# Side-chain swaps in a minibinder against a HigA antitoxin

The target, a Pseudomonas HigA family addiction module antitoxin: MSSTQRVDQGLPQNGMPYIHPGEVLREEFMVPAALGPKDLADILGVSEQLIADVVEERCGVTPDLAQHLAGVLKTSADFWNRLQSTYEERKASTGGEASSDGSSGSGA

The starting binder, 86 residues long: SNYIFLFSKFLQYLFEKLYDKIKEAIKEYKKEGKSYDEVKEAVLEDVVELYNEFVEKLGIEDEEDRKNIKMLFMTYYRIIIRRLAQ

Modelled complex:
Amino acid sequence: MSSTQRVDQGLPQNGMPYIHPGEVLREEFMVPAALGPKDLADILGVSEQLIADVVEERCGVTPDLAQHLAGVLKTSADFWNRLQSTYEERKASTGGEASSDGSSGSGA
Amino acid sequence: SNYIFLFSKFLQYLFEKLYDKIKEAIKEYKKEGKSYDEVKEAVLEDVVELYNEFVEKLGIEDEEDRKNIKMLFMTYYRIIIRRLAQ
Repeated sequence: MSSTQRVDQGLPQNGMPYIHPGEVLREEFMVPAALGPKDLADILGVSEQLIADVVEERCGVTPDLAQHLAGVLKTSADFWNRLQSTYEERKASTGGEASSDGSSGSGA
Repeated sequence: SNYIFLFSKFLQYLFEKLYDKIKEAIKEYKKEGKSYDEVKEAVLEDVVELYNEFVEKLGIEDEEDRKNIKMLFMTYYRIIIRRLAQ
């Protein structure tokens, strides 16, 4: 007689939110300093559209952007790279939403 | 080497422990009728203790890594407490 039911799998299920690097940039740096995307882009020497896309969470922080941020903000570039990697890894491990990239037969 | 994978897994564990601690502290303080500022201050003390315990337990001595982990703890603290205490 063997029970195949596992009631406790040991996985934490606390509902911890995913934190996009753009939220960190917006809420921890730009809002406290009263900086809009144009202001920060001018300081960093990057395009306003790039900063807008990051803070609206439409794209992530690249290694190049991480270096620019570290040159102006009191962070390391590694801080941003770790935030980005953690976000991507956690999002991937929770089963990403369906995306119409048309690669549904890969590796088969 | 799996050092990068193990480090990321441990960070996720850190953030889940932090979230549980903040959630419990907020629940206790709401029962006592504490103000938002009082909850923030009390939770901050717990967050700092949790951070110190983990860097010490893991033997994290590199200053840049410790700084990055501390900034991640503080970032999670501010965002989570804002969401749960409002």

The target site combines a loop around Asn14 to Ile19, a helical stretch from Glu23 to Glu28, and a loop and helix from Lys74 to Arg90. Structures and binding outcomes here all come from computation, and none has been measured.

Every swap is in the binder, and each design is compared with the parent, the best design so far. The starting binder, the first parent, has no reliably modelled position on the target.

## Isoleucine 79 to glutamate

This swap in helix 3 is a predicted loss. A hydrophobic side chain becomes charged, but neither version docks convincingly, so contacts cannot explain the result.

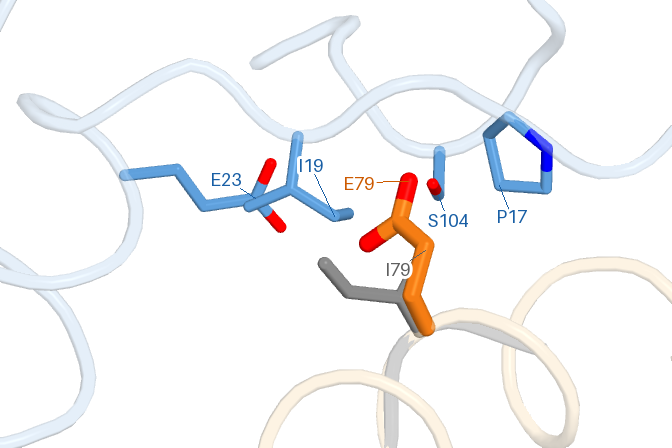
Isoleucine 79 to glutamate near target Pro17, Ile19 and Glu23, with the old binder overlaid on the new pose (old side chain gray, new orange, target blue). Each close-up shows one of several predicted models, with close polar atoms joined by dashes; a bond that most other predictions lack is treated as absent in the text.

## Phenylalanine 7 to asparagine, aspartate 20 to serine

With both helix 1 swaps, the design is expected to be a weaker binder. Its placement remains uncertain, leaving no contacts to interpret, and the parent stays.

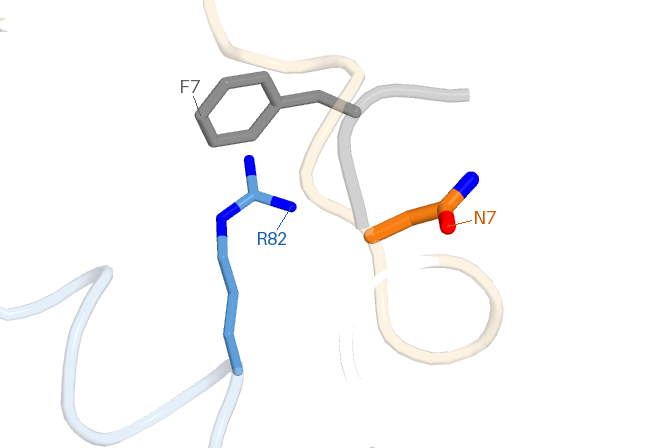
Phenylalanine 7 to asparagine near target Arg82, with the old binder overlaid on the new pose.

## Asparagine 68 to aspartate

This helix 3 swap brings a large predicted gain and makes a new parent. The binder now settles into a defined position, with Asp68 hydrogen-bonded to target Ser76 and salt-bridged to target Arg82. Aspartate keeps roughly asparagine's shape while adding a negative charge, which plausibly anchors the helix beside that arginine.

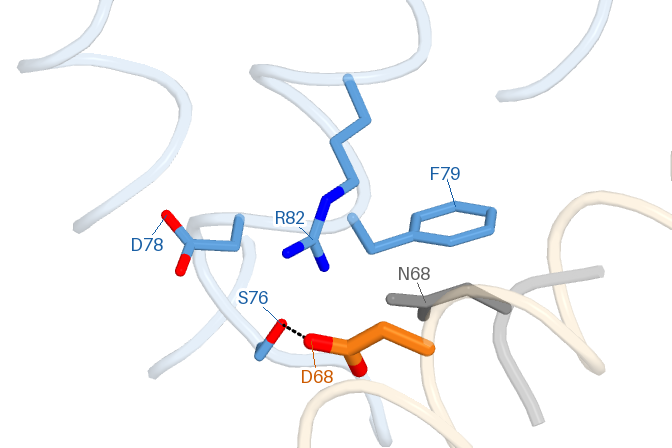
Asparagine 68 to aspartate, with target Ser76, Asp78, Phe79 and Arg82.

## Arginine 82 to leucine

Leucine here gives a predicted loss. The binder's own Arg82, in helix 3, forms a salt bridge with target Glu28, whereas leucine only grazes target Glu27. Binder Phe15 picks up target Thr86, but this acidic patch appears to need a positive partner.

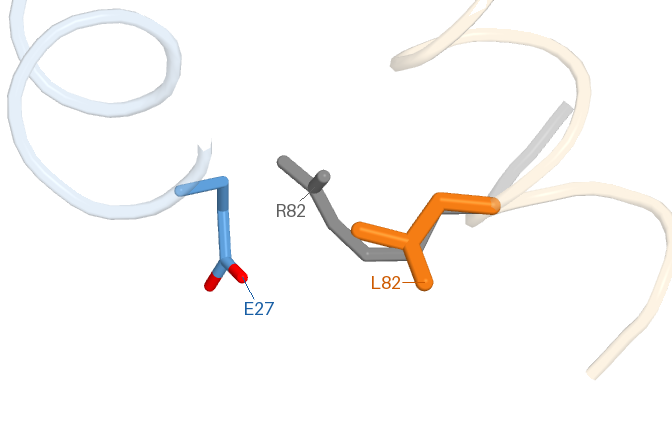
Arginine 82 to leucine near target Glu27, with the old binder overlaid on the new pose.

## Glutamate 16 to aspartate, arginine 83 to lysine

The pair is expected to make a stronger binder, and both swaps are kept. In helix 1, the shorter Asp16 retains the salt bridge to target Arg90 and adds packing and a backbone hydrogen bond with target Asn14. In helix 3, Lys83 preserves arginine's contact with target Pro17 and bridge to Glu23, but drops a hydrogen bond to the target's Tyr18 backbone.

Both charges survive on shorter side chains, perhaps allowing a closer fit. Neither swap can be credited separately.

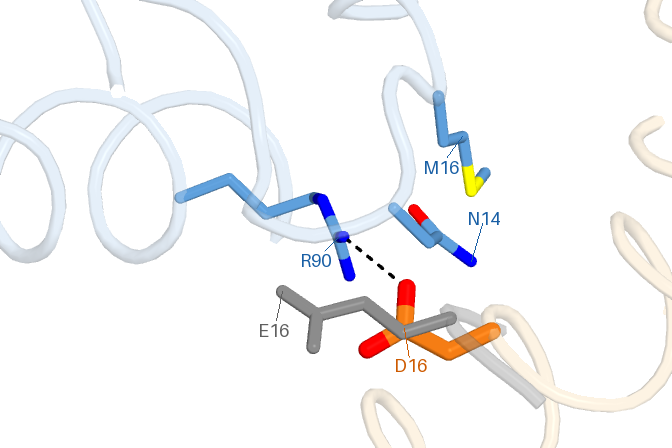
Glutamate 16 to aspartate, with target Asn14, Met16 and Arg90.

## Isoleucine 4 to phenylalanine, aspartate 16 to asparagine, arginine 78 to glutamine

Together these give a predicted loss. Position 4, in helix 1, skims target Ser85 either way. Asn16 keeps the backbone hydrogen bond to target Asn14 but loses the Arg90 bridge, while Gln78, in helix 3, gives up arginine's bridge to target Glu28. Neutralizing these charges is the likely cost.

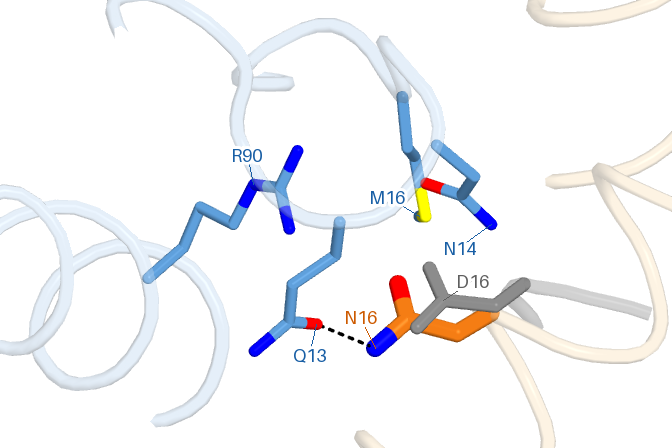
Aspartate 16 to asparagine, with target Gln13, Asn14, Met16 and Arg90.

## Glutamine 12 to aspartate, arginine 78 to tyrosine, lysine 83 to tryptophan

This design is expected to be a much weaker binder. In helix 1, Asp12 trades a hydrogen bond with target Glu89 for a salt bridge with Arg90. Tyr78 hardly reaches target Glu28. Trp83 spreads over target Pro17, Ile19 and Glu23, but offers Glu23 a hydrogen bond in place of a salt bridge. Extra aromatic surface seems a poor substitute for positive charge here, though the swaps are not separated.

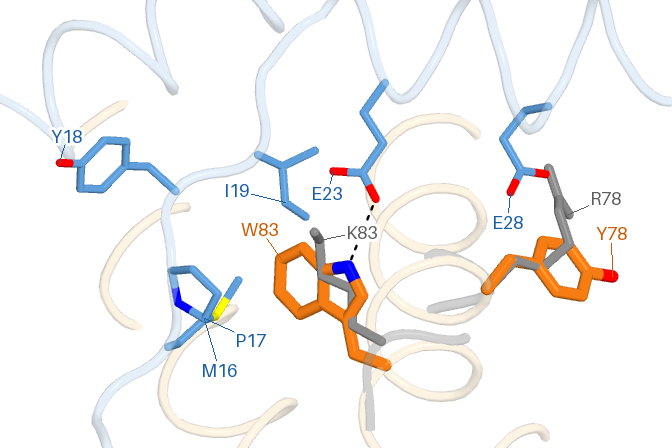
Lysine 83 to tryptophan and arginine 78 to tyrosine, with target Met16 to Ile19, Glu23 and Glu28.

## Isoleucine 4 to glutamate, lysine 17 to isoleucine, isoleucine 80 to leucine

A predicted gain carries all three into the parent. Glu4 and Ile17, in helix 1, make no lasting target contact in this model. In helix 3, Ile80 meets only target Met16, while Leu80 also reaches Pro17 and Ile19. Leucine branches farther from the backbone and may fit this hydrophobic patch better, although the other swaps could contribute.

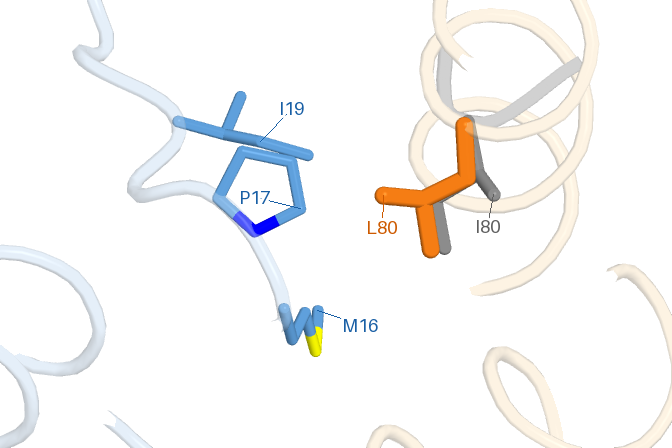
Isoleucine 80 to leucine, with target Met16, Pro17 and Ile19.

## Tyrosine 19 to asparagine, leucine 72 to serine

The predicted loss from this pair is large. Tyr19, in helix 1, lies along the target loop from Asn14 to Pro17 and hydrogen-bonds to the Gly15 backbone. Asparagine reaches only Met16. In helix 3, Leu72 rests against target Phe79 and Leu83, while serine loses Leu83 and hydrogen-bonds to target Arg82. Binder Asp16 also loses its links to target Asn14 and Arg90. Small polar residues probably leave too much surface uncovered.

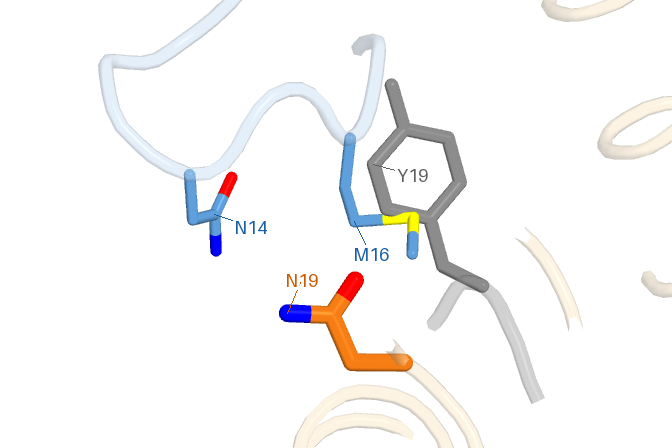
Tyrosine 19 to asparagine near target Asn14 and Met16, with the old binder overlaid on the new pose.

## Leucine 72 to isoleucine

Isoleucine here is expected to give a weaker binder, so the parent stays. It meets target Phe79 and Leu83 just as leucine does. Elsewhere, binder Asp65 gains a bridge to target Arg82, and binder Gln12 loses its hydrogen bond to Glu89. The local contacts offer no clear explanation.

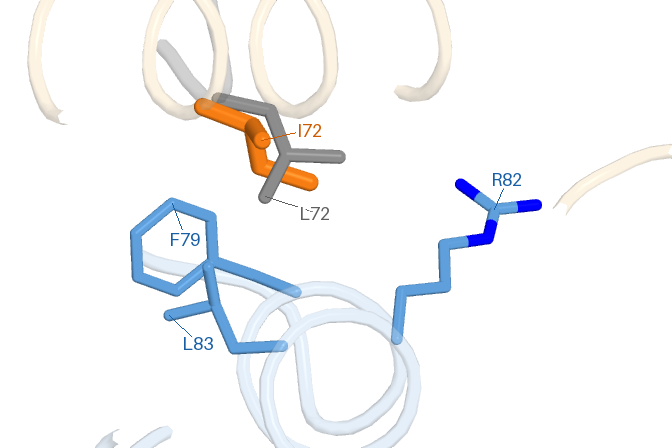
Leucine 72 to isoleucine, with target Phe79, Arg82 and Leu83.

## Leucine 72 to phenylalanine

Phenylalanine at this position is a predicted loss. The ring keeps target Phe79 and Leu83 and adds target Arg82. It may be too bulky, though the contacts do not establish that.

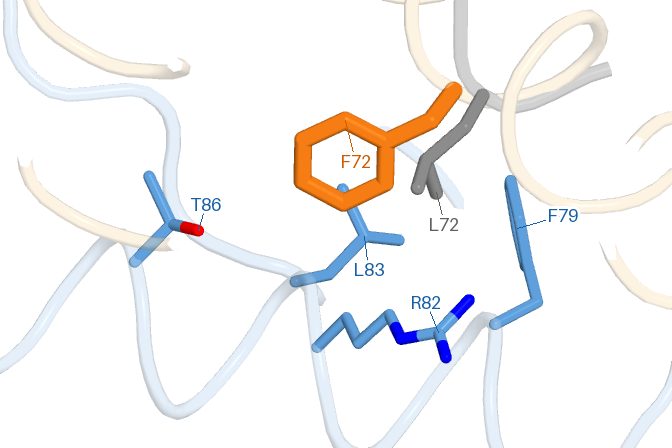
Leucine 72 to phenylalanine, with target Phe79, Arg82, Leu83 and Thr86.

## Aspartate 16 to glycine, aspartate 20 to glutamate, tyrosine 76 to glutamate

Weaker binding is predicted for this combination. Gly16 loses the links to target Asn14 and Arg90, and Glu20 loses aspartate's hydrogen bond to Asn14. Tyr76, in helix 3, sits against target Met16, Ile19 and Leu83, whereas glutamate only brushes the first two. A charge probably suits that hydrophobic surface poorly, but any of these swaps could be responsible.

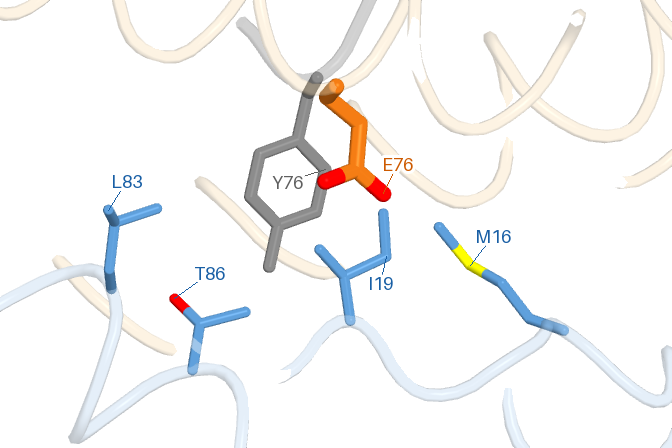
Tyrosine 76 to glutamate, with target Met16, Ile19, Leu83 and Thr86.

## Lysine 83 to leucine

This swap alone produces a large predicted loss. Leucine still touches target Pro17 but cannot bridge to Glu23, and binder Ser8 and Gln12 lose their hydrogen bonds to target Glu89. Alongside the tryptophan design, this is strong evidence that position 83 needs a positive charge.

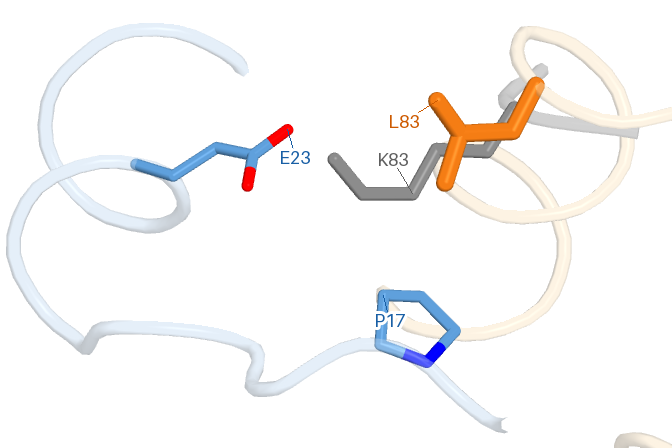
Lysine 83 to leucine, with target Pro17 and Glu23.

## Aspartate 16 to tyrosine, leucine 72 to glutamine, threonine 75 to leucine

The result is expected to be a far weaker binder. Tyr16 reaches target Leu11, Pro12 and Met16, but its salt bridge to Arg90 becomes a hydrogen bond. Gln72 loses target Leu83, and position 75, in helix 3, shifts from target Val24 to Glu28 and Phe79. The added contacts apparently cannot repay the lost charge and hydrophobic fit.

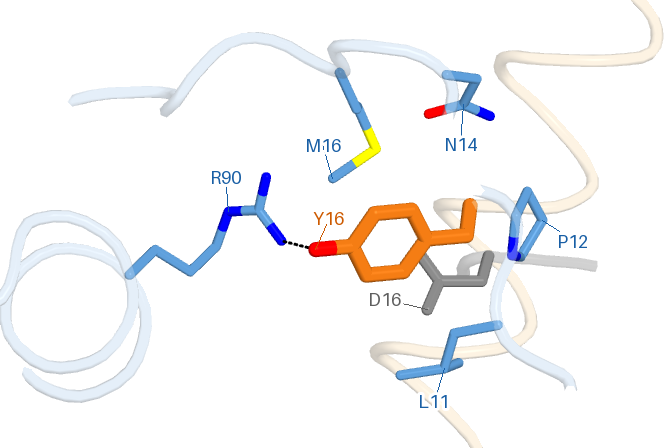
Aspartate 16 to tyrosine, with target Leu11, Pro12, Asn14, Met16 and Arg90.

## Leucine 80 to phenylalanine

The model predicts a loss for this swap. Phenylalanine meets target Met16, Pro17 and Ile19, as leucine does, but binder Tyr76 loses target Met16 and binder Ile79 loses target Glu23. The larger ring may crowd its neighbours.

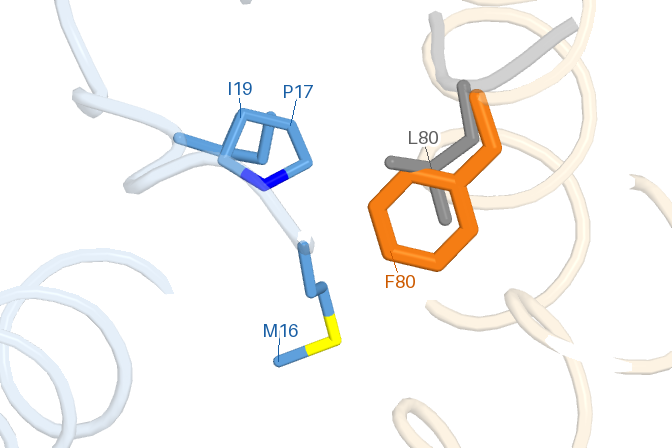
Leucine 80 to phenylalanine, with target Met16, Pro17 and Ile19.

## Glutamine 12 to asparagine, lysine 27 to arginine, leucine 72 to isoleucine

These swaps yield a predicted gain and are all kept. Asn12 exchanges glutamine's hydrogen bond to target Glu89 for hydrogen bonds with Arg90 and the Thr86 backbone, while binder Lys9 gains a bridge to Glu89. Position 27, in helix 1, has no persistent target contact either way. Ile72 adds target Arg82 to Phe79 and Leu83. Since isoleucine alone was a predicted loss, Asn12 is the likeliest contributor, though it is never tested by itself.

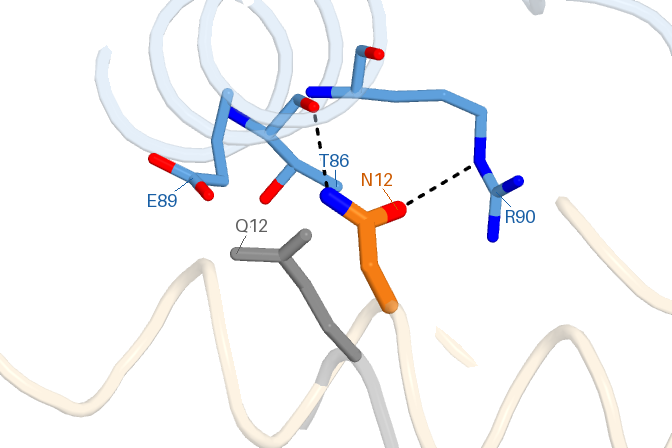
Glutamine 12 to asparagine, with target Thr86, Glu89 and Arg90.

## The final design

The last design is the best overall, with a confidently modelled interface, and is expected to be a much stronger binder than the start. It carries Glu4, Asn12, Asp16, Ile17, Arg27, Asp68, Ile72, Leu80 and Lys83.

Its sequence: SNYEFLFSKFLNYLFDILYDKIKEAIREYKKEGKSYDEVKEAVLEDVVELYNEFVEKLGIEDEEDRKDIKMIFMTYYRILIRKLAQ

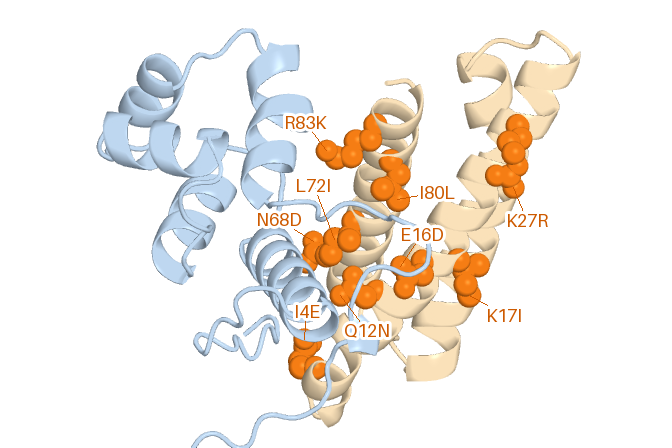
The final complex, target pale blue and binder pale orange, with side chains that differ from the start as orange spheres.

## What this target wants from a binder

The predictions favor matched charges around a hydrophobic center, presented by binder helices 1 and 3. Single swaps support aspartate at 68 for target Arg82 and Ser76, and positive residues at 82 and 83 for target Glu28 and Glu23. Combined swaps suggest keeping Arg78 opposite target Glu28, with Asp16 and Asn12 facing target Arg90.

In the center, the models favor Tyr19 along the target's Asn14 to Pro17 loop, Tyr76 and Leu80 over target Met16 and Ile19, and leucine or, in the final combination, isoleucine at 72 against target Phe79 and Leu83. They argue against neutralizing the paired charges, making the central residues polar, or putting phenylalanine at 72 or 80.